# Fitting a minibinder to an acidic strand edge on a bacterial ABC transporter

The site on this bacterial ABC transporter poses a problem of charge and water. A strand edge offers backbone hydrogen bonds, but aspartates and glutamates crowd it and the neighbouring helix, with nonpolar side chains scattered among them. Carboxylates are costly to strip of water, so a binder that covers them generally has to offer polar partners in return. Here the binder has 81 residues. All structures and binding effects below are inferred by computation, and none is observed experimentally.

Target sequence: MTNESHEYQVVLEFHGDDAENFDRVIALEMKLEVELLSGEVDGHDVGGGIVNIFIDTRDPKRCFEEAMQIINDMEPKPVEAGYRDFEDEDYIRLLPANDLTPFELK

Starting binder: VREIVFGVRADPNDPNLLRIRILLRLRPGGSPEDQILIRVVIPRAEFDLTYAGMRRTLAELGIDPSEVERFRVSRLDRLPR

Modelled complex:
């Protein structure tokens, strides 16, 4: 049992797990860790051609919008994004915005 | 080793040190016997998140980086207990 109330996880999914892309995504993670107000960066994973950034938040839609603004002038951009309540196993898609299918963590 | 998860947080008494919990998963979804939990304390300056730095960290722990299928770092203490 955790000591925390309901919280959400936002996932930003980037494609490419080669050294250059990994380092670029980590630079984005570090900027988010410093600048993000609506959430806290937890970390990342890498494998299978994917790098994900994980962010904990109480307001996933606001947090996602803020994160995208912070990294707006940087590359690479996330290809997909989603969020879930930590009590749920399923993610709800945030990016692409016009895609109604569930986000799947890869 | 199939997956490695690093749980990273600041030492409560020294902000220049990190307390790291390392979970080595030998099989996906394995039982507790298939998981190894290691606890270390290292200087923050020695924990390098770049590609080369992460691979060096694995090698220093005696883990062949080419054998790891998935690598994860978590700064918020959400690793399994």
């Amino acid at each position: 049992m955790t000591n925390e109330s309901h919280e959400y996880q936002v996932v930003l999914e980037f494609h490419g797990d080669d050294a250059e892309n990994f380092d670029r995504v980590i630079a984005l993670e570090m900027k988010l860790e410093v600048e993000l107000l609506s959430g806290e960066v937890d970390g990342h994973d890498v494998g299978g051609g994917i790098v994900n950034i994980f962010i904990d938040t109480r307001d996933p839609k606001r947090c996602f919008e803020e994160a995208m603004q912070i990294i707006n002038d940087m590359e690479p951009k996330p290809v997909e994004a989603g969020y879930r309540d930590f009590e749920d196993e399923d993610y709800i898609r945030l990016l692409p915005a016009n895609d109604l299918t569930p986000f799947e963590l890869k | 080793v199939r997956e490695i998860v690093f749980g990273v947080r600041a030492d409560p008494n020294d902000p220049n040190l990190l307390r790291i919990r390392i979970l080595l998963r030998l099989r996906p979804g394995g039982s507790p016997e298939d998981q190894i939990l290691i606890r270390v304390v290292i200087p923050r300056a020695e924990f390098d998140l770049t590609y080369a730095g992460m691979r060096r960290t694995l090698a220093e722990l005696g883990i062949d980086p080419s054998e790891v299928e998935r690598f994860r770092v978590s700064r918020l203490d959400r690793l399994p207990r």

The binder's fourth strand pairs with the target's edge, and the loop after it reaches the acids around target D42. Binder L49 and Y51 lie against the target helix. Each mutant is made from the parent, meaning the best design so far, and compared with it.

## E46→D

In comparison to the parent, the binder carrying E46→D shows essentially no change in predicted affinity. This binder loop residue has no lasting contact with the target as either glutamate or aspartate. Shortening it while keeping its charge appears to matter little, and the starting design remains the parent.

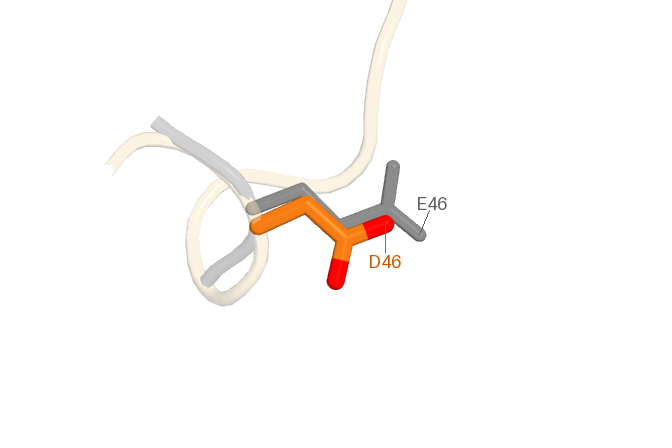
E46→D, with no target residue near enough to draw; close-ups show the old side chain in gray, the new one in orange and target residues in blue. Throughout, dashed lines are the polar contacts of just the one model drawn; some don't hold up in repeat predictions, and the text doesn't count them.

## R72→E

Binding-wise, the R72→E mutant is predicted to be severely impaired. Binder R72, on the fourth strand, rests against target D45 and F54. With glutamate there, the complex can no longer be modelled reliably. The likely cause is charge reversal, which sets a carboxylate beside D45 and also shortens the chain available to cover F54. R72 stays.

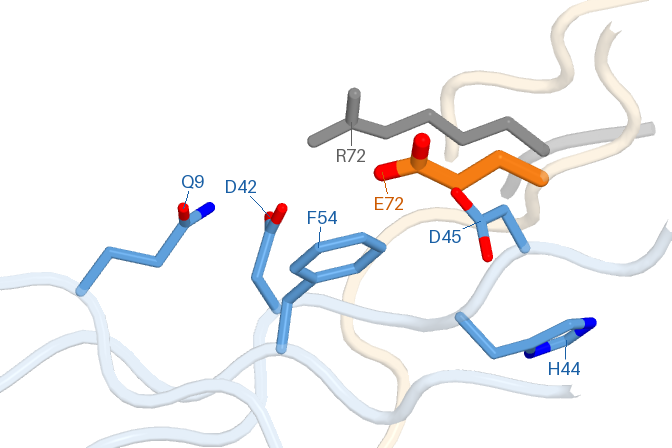
R72→E laid onto the parent's pose, near target D42, H44, D45 and F54.

## Y51→F and R70→K

The mutant with Y51→F and R70→K is expected to engage the target less strongly than the parent does. In the binder's first helix, Y51 contacts target A19 and F22 and hydrogen-bonds through its backbone to D23. F51 instead meets target F22 and V46, without that bond. On the fourth strand, K70 keeps the arginine's salt bridge to target D45, adds contact with G47 and bonds to the K106 backbone.

Further along, binder R75 trades its bridges to target E29 and E33 for one to E40, while binder R78 gains one to D42. Losing the links to the helix may outweigh these gains, but neither substitution can be singled out. Both are dropped.

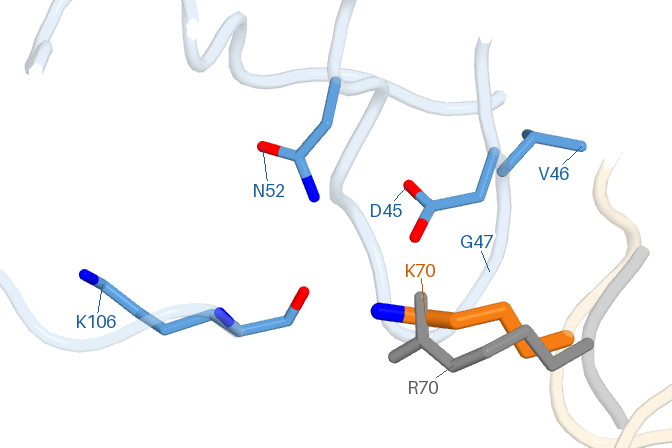
R70→K among target D45, V46, G47, N52 and K106.

## E69→M

Predicted binding after E69→M is far weaker. Binder E69 sits in the loop just before the fourth strand and only grazes target V46, G47 and G48. The methionine mutant has no dependable placement on the target. Such light contacts do not explain so large a loss, though the glutamate might help shape the entry to the strand. It is retained.

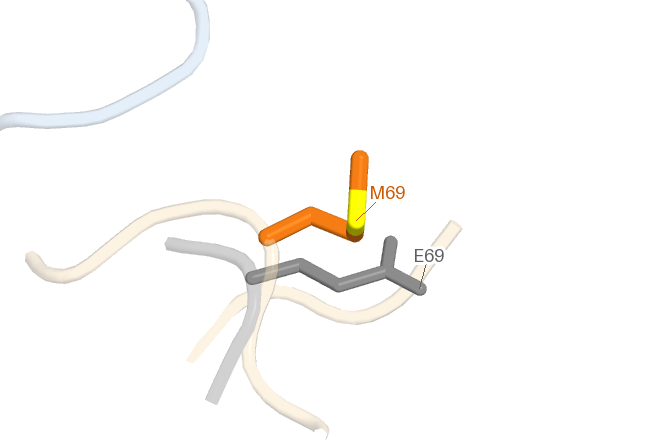
E69→M, with no target residue close enough to be drawn.

## R75→I

Against the parent, the binder carrying R75→I shows a large loss of computed affinity. From the loop after the fourth strand, binder R75 forms salt bridges with target E29 and E33, while its backbone hydrogen-bonds with target D42. The mutant yields no trustworthy complex. Isoleucine is short, branched and uncharged, so it presumably leaves the helix glutamates without a partner. The parent stands.

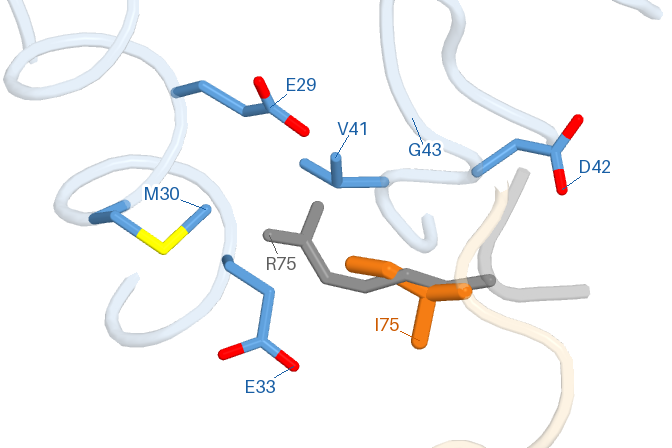
R75→I beside target E29, M30, E33 and D42.

## G7→E and Y51→F

The mutant combining G7→E and Y51→F is impaired in modelled binding. Position 7, on the binder's first strand, stays off the target before and after. F51 preserves the tyrosine's contacts with target A19 and F22 and its backbone bond to D23. The contacts therefore leave the loss unexplained. Added negative charge or crowding within the binder could contribute, and neither substitution is kept.

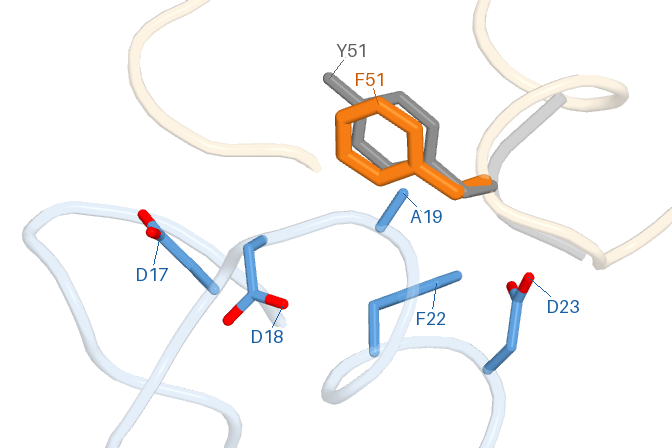
Y51→F near target D18, A19, F22 and D23.

## V5→Y

The V5→Y mutant is predicted to engage the target much more strongly than the parent does. Neither valine nor tyrosine at this first-strand position makes a persistent target contact. The one addition is elsewhere, as binder R78 now leans against target D42. That hardly accounts for the size of the gain. Perhaps the larger ring steadies the binder's fold and helps present its binding edge. This mutant becomes the parent.

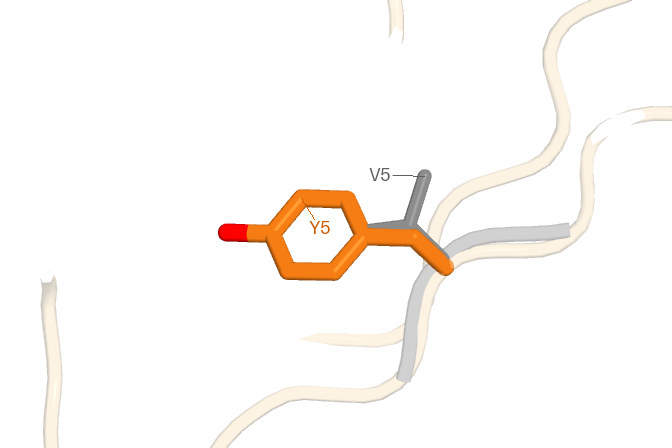
V5→Y, with no target residue within drawing range.

## F71→H

Binding after F71→H is computed to be much weaker. Binder F71 pairs backbone to backbone with target V46 and lays its ring against that valine. With histidine, the binding geometry becomes uncertain. Histidine has the same backbone groups to offer, so the inference is that its smaller, polar ring suits this nonpolar spot poorly or supports the strand less well. F71 stays.

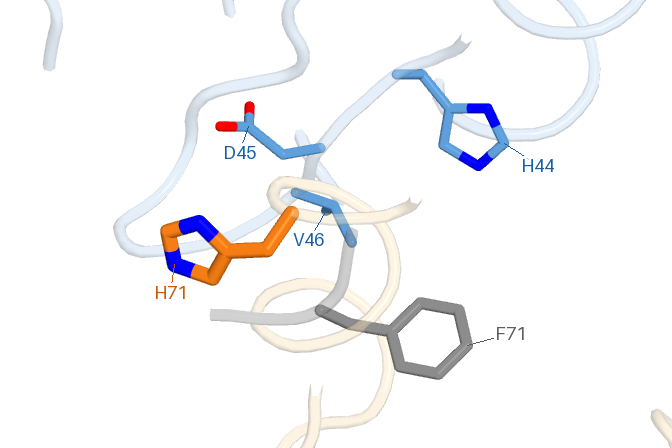
F71→H superimposed on the parent's pose, beside target H44, D45 and V46.

## G7→E and Y51→F with Y5 present

Relative to the Y5 parent, the binder carrying G7→E and Y51→F shows a steep fall in predicted affinity. In this parent, binder G7 is still clear of the target, while Y51 touches target D18, A19 and F22 and keeps its backbone bond to D23. No reliable complex emerges for the mutant. The pair has now lost ground in both backgrounds without its members being separated, and it is again discarded.

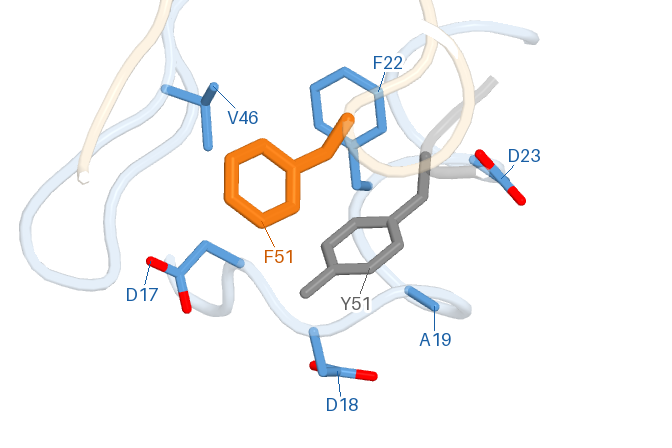
Y51→F laid onto the parent's pose, near target D18, A19, F22, D23 and V46.

## N13→D and Y51→F

In predicted binding, the mutant with N13→D and Y51→F is improved. Binder loop position 13 has no regular target partner as either residue. F51 retains the contacts with target D18, A19 and F22 and the backbone bond to D23, so these do not need the tyrosine hydroxyl. Binder F71 loses its side-chain contact with target V46.

Nothing in these contacts explains the gain, and neither substitution earns the credit alone. F51 is evidently tolerable in this company, which casts suspicion on G7→E in the preceding mutant. D13 and F51 join Y5 in the new parent.

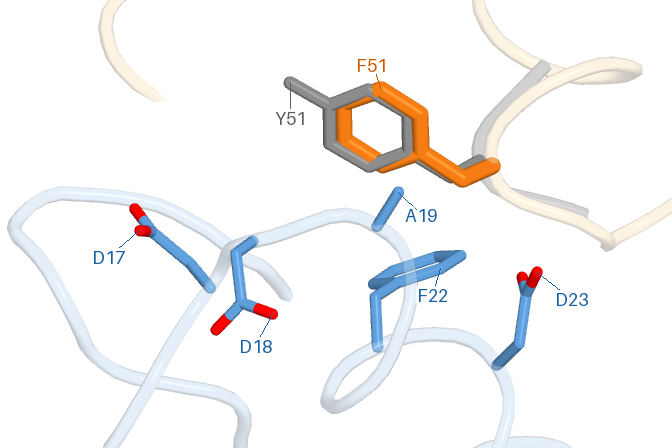
Y51→F alongside target D17, D18, A19, F22 and D23.

## L76→N and R78→Y

The mutant with L76→N and R78→Y is modelled to engage the target far less strongly than the parent does. In the binder's terminal loop, L76 lies across target E40, D42 and D56. N76 keeps the backbone bond to D42 and hydrogen-bonds to D56, but gives up that packing. Binder R78 bridges to target D56 and contacts D42 and F86, whereas Y78 holds on to none of them.

Elsewhere, binder R70 gains a bond to the target G47 backbone, F71 regains contact with target V46, and F51 loses target D18. A neutral hydrogen bond seems a poor exchange for a salt bridge and surface coverage together. Neither substitution is kept.

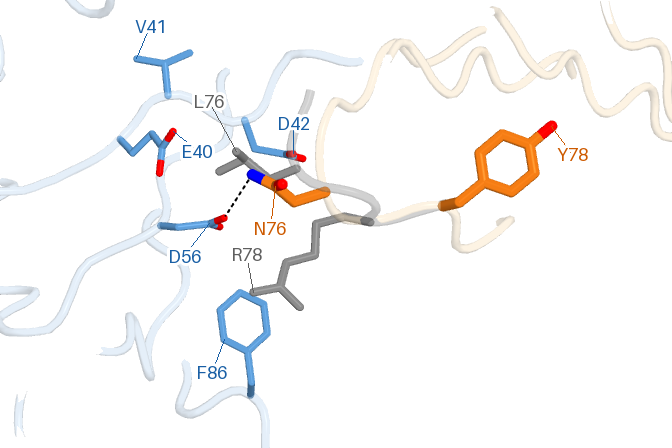
L76→N and R78→Y facing target E40, D42, D56 and F86.

## E69→D and L76→V

Expected binding after E69→D and L76→V is far weaker, and the mutant cannot be placed with confidence. Both substitutions shorten a binder side chain while preserving its character. E69 only skims target V46, G47 and G48, while L76 spans target E40, D42 and D56. Reach or local backbone preference may matter at either position. The parent is unchanged.

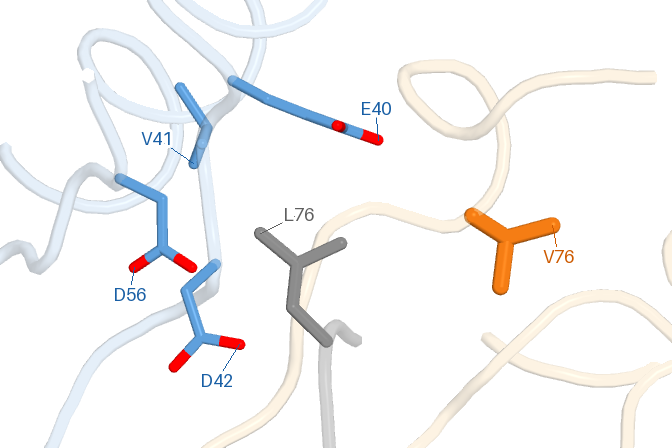
L76→V overlaid on the parent's pose, near target E40, V41, D42 and D56.

## R70→V and F71→H

Compared with the parent, the binder carrying R70→V and F71→H shows a major loss of predicted affinity. Binder R70 lies against target D45 and forms a salt bridge with it, and F71 pairs with the target V46 backbone. The mutant has no credible bound arrangement. Valine cannot make that bridge, but F71→H alone was already very damaging in an earlier parent, so valine's share is unknown. Both are discarded.

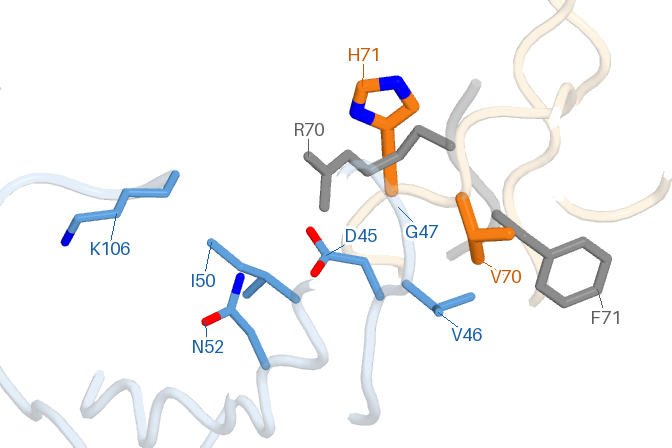
R70→V and F71→H laid onto the parent's pose, near target D45, V46, G47 and K106.

## L76→F and R78→M

The mutant with L76→F and R78→M is heavily impaired in computed binding, and its position on the target is unresolved. In the parent, binder L76 covers target E40, D42 and D56, while R78 bridges to D56 and touches D42 and F86. Methionine offers length without charge, and phenylalanine brings a bulky ring among carboxylates. Either could be responsible, and neither is carried forward.

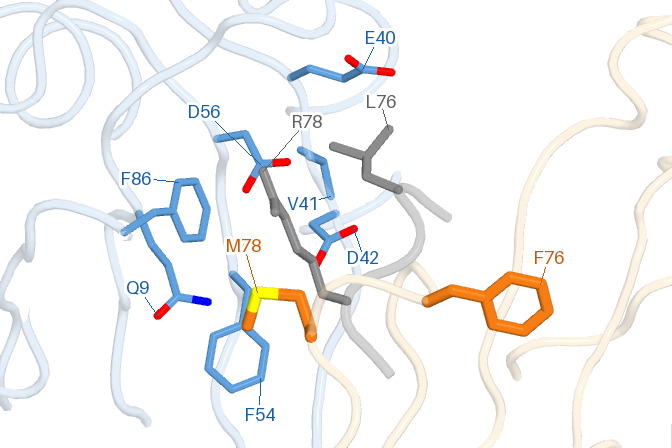
L76→F and R78→M near target E40, D42, F54, D56 and F86.

## T50→K and V73→N

The mutant with T50→K and V73→N is predicted to hold the target much less strongly than the parent does. Binder loop residue T50 merely brushes target F22 and D23. Binder V73 pairs with the backbone of target H44 and rests against that residue. No convincing complex forms in the model. Asparagine favors strands less than valine and may loosen the pairing, though the lysine's role is not separated. The parent stays.

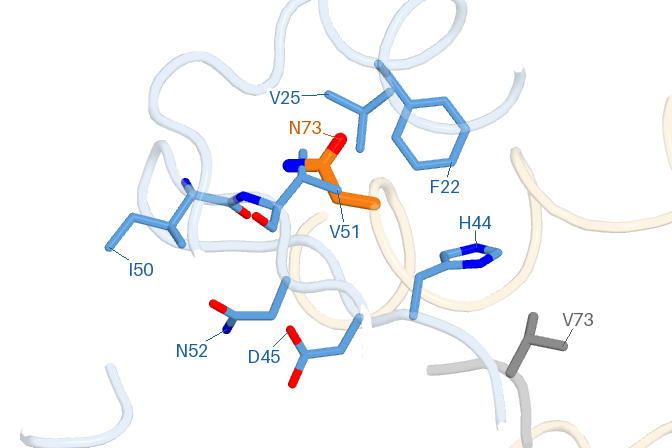
V73→N placed on the parent's pose, near target F22, V25, H44 and D45.

## R70→I and S74→D

Modelled binding after R70→I and S74→D is weaker, and the binder adopts a different pose. On its fourth strand, R70 bridges to target D45 and S74 hydrogen-bonds to target D42. In the new arrangement I70 is off the target and D74 just grazes target G48. Removing a positive charge while adding a negative one plausibly disfavors the original fit along this acidic edge. Both substitutions are dropped.

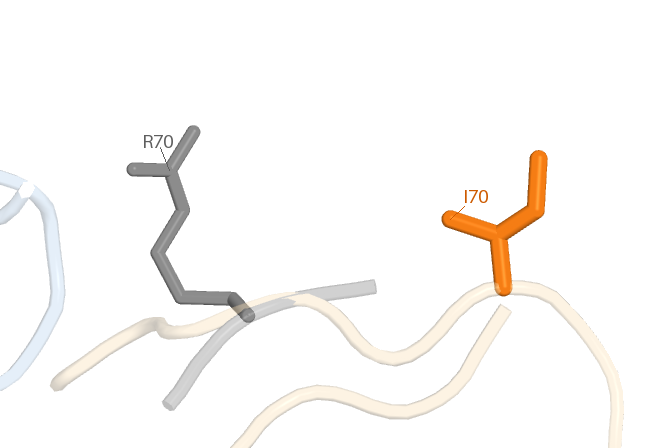
R70→I with the parent binder laid onto the new pose, where no target residue is near enough to draw.

## R78→A

Next to the parent, the binder carrying R78→A shows a large drop in expected affinity. Alanine loses the arginine's salt bridge to target D56 and its contacts with D42 and F86. Binder R75 also loses its packing against target E33 and a hydrogen bond to the D42 backbone. This single substitution suggests that R78 both grips the target and steadies the surrounding loop, consistent with the losses in the tyrosine and methionine mutants. R78 stays.

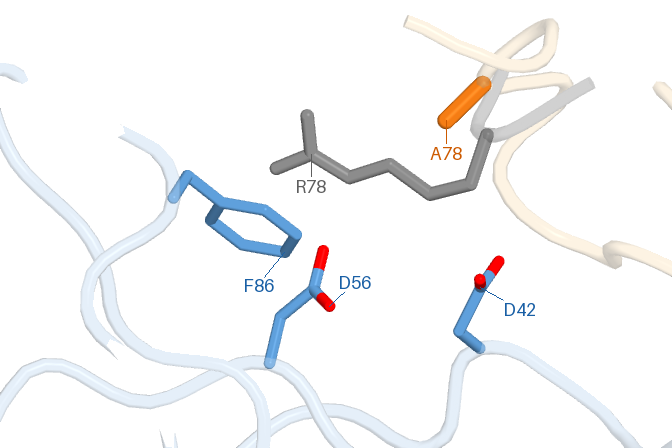
R78→A opposite target D42, D56 and F86.

## V73→L

As to predicted binding, the V73→L mutant is impaired. Leucine keeps both the backbone pairing and the side-chain contact with target H44. Binder F71 regains contact with target V46, but binder R75 loses its salt bridge to target E33. Valine's compact, β-branched shape may hold the strand in a better position for the loop that follows. V73 is retained.

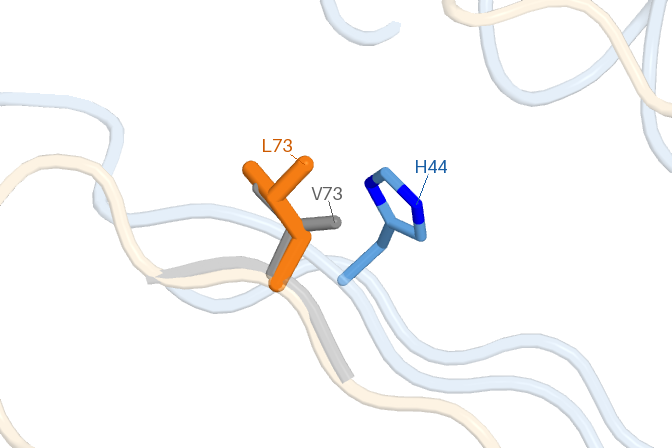
V73→L against target H44.

## The best design and what the target favors

The best design carries V5→Y, N13→D and Y51→F. Its predicted binding is far stronger than that of the starting binder, and its interface is modelled with confidence.

Final binder: VREIYFGVRADPDDPNLLRIRILLRLRPGGSPEDQILIRVVIPRAEFDLTFAGMRRTLAELGIDPSEVERFRVSRLDRLPR

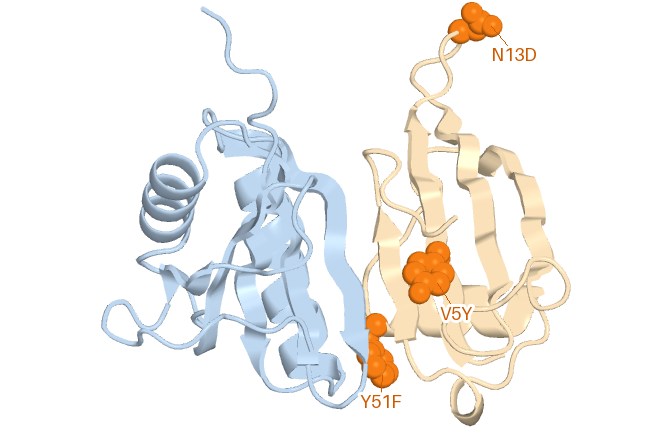
The whole final complex, with the target pale blue, the binder pale orange and the side chains that differ from the start as orange spheres.

The predictions favor a binder strand that pairs with the target backbone at D42, H44 and V46. Phenylalanine suits binder position 71 better than histidine, and valine suits 73 better than leucine. Around this strand they favor long, positive side chains: R72 at target D45 and F54, R75 at E29 and E33, and R78 at D56 and F86, each supported by a single substitution. Binder R70 at target D45, S74 at D42 and L76 over E40, D42 and D56 also appear worth keeping, though they change only in pairs. An aromatic ring at binder 51 covers target A19 and F22.

The models disfavor removing those arginines, placing acids opposite the target's carboxylates, replacing binder E69, and combining G7→E with Y51→F. Even conservative substitutions along the paired strand can cost predicted affinity. Positions away from the interface deserve attention too, since the largest computed gain comes from tyrosine at binder position 5, which has no lasting contact with the target.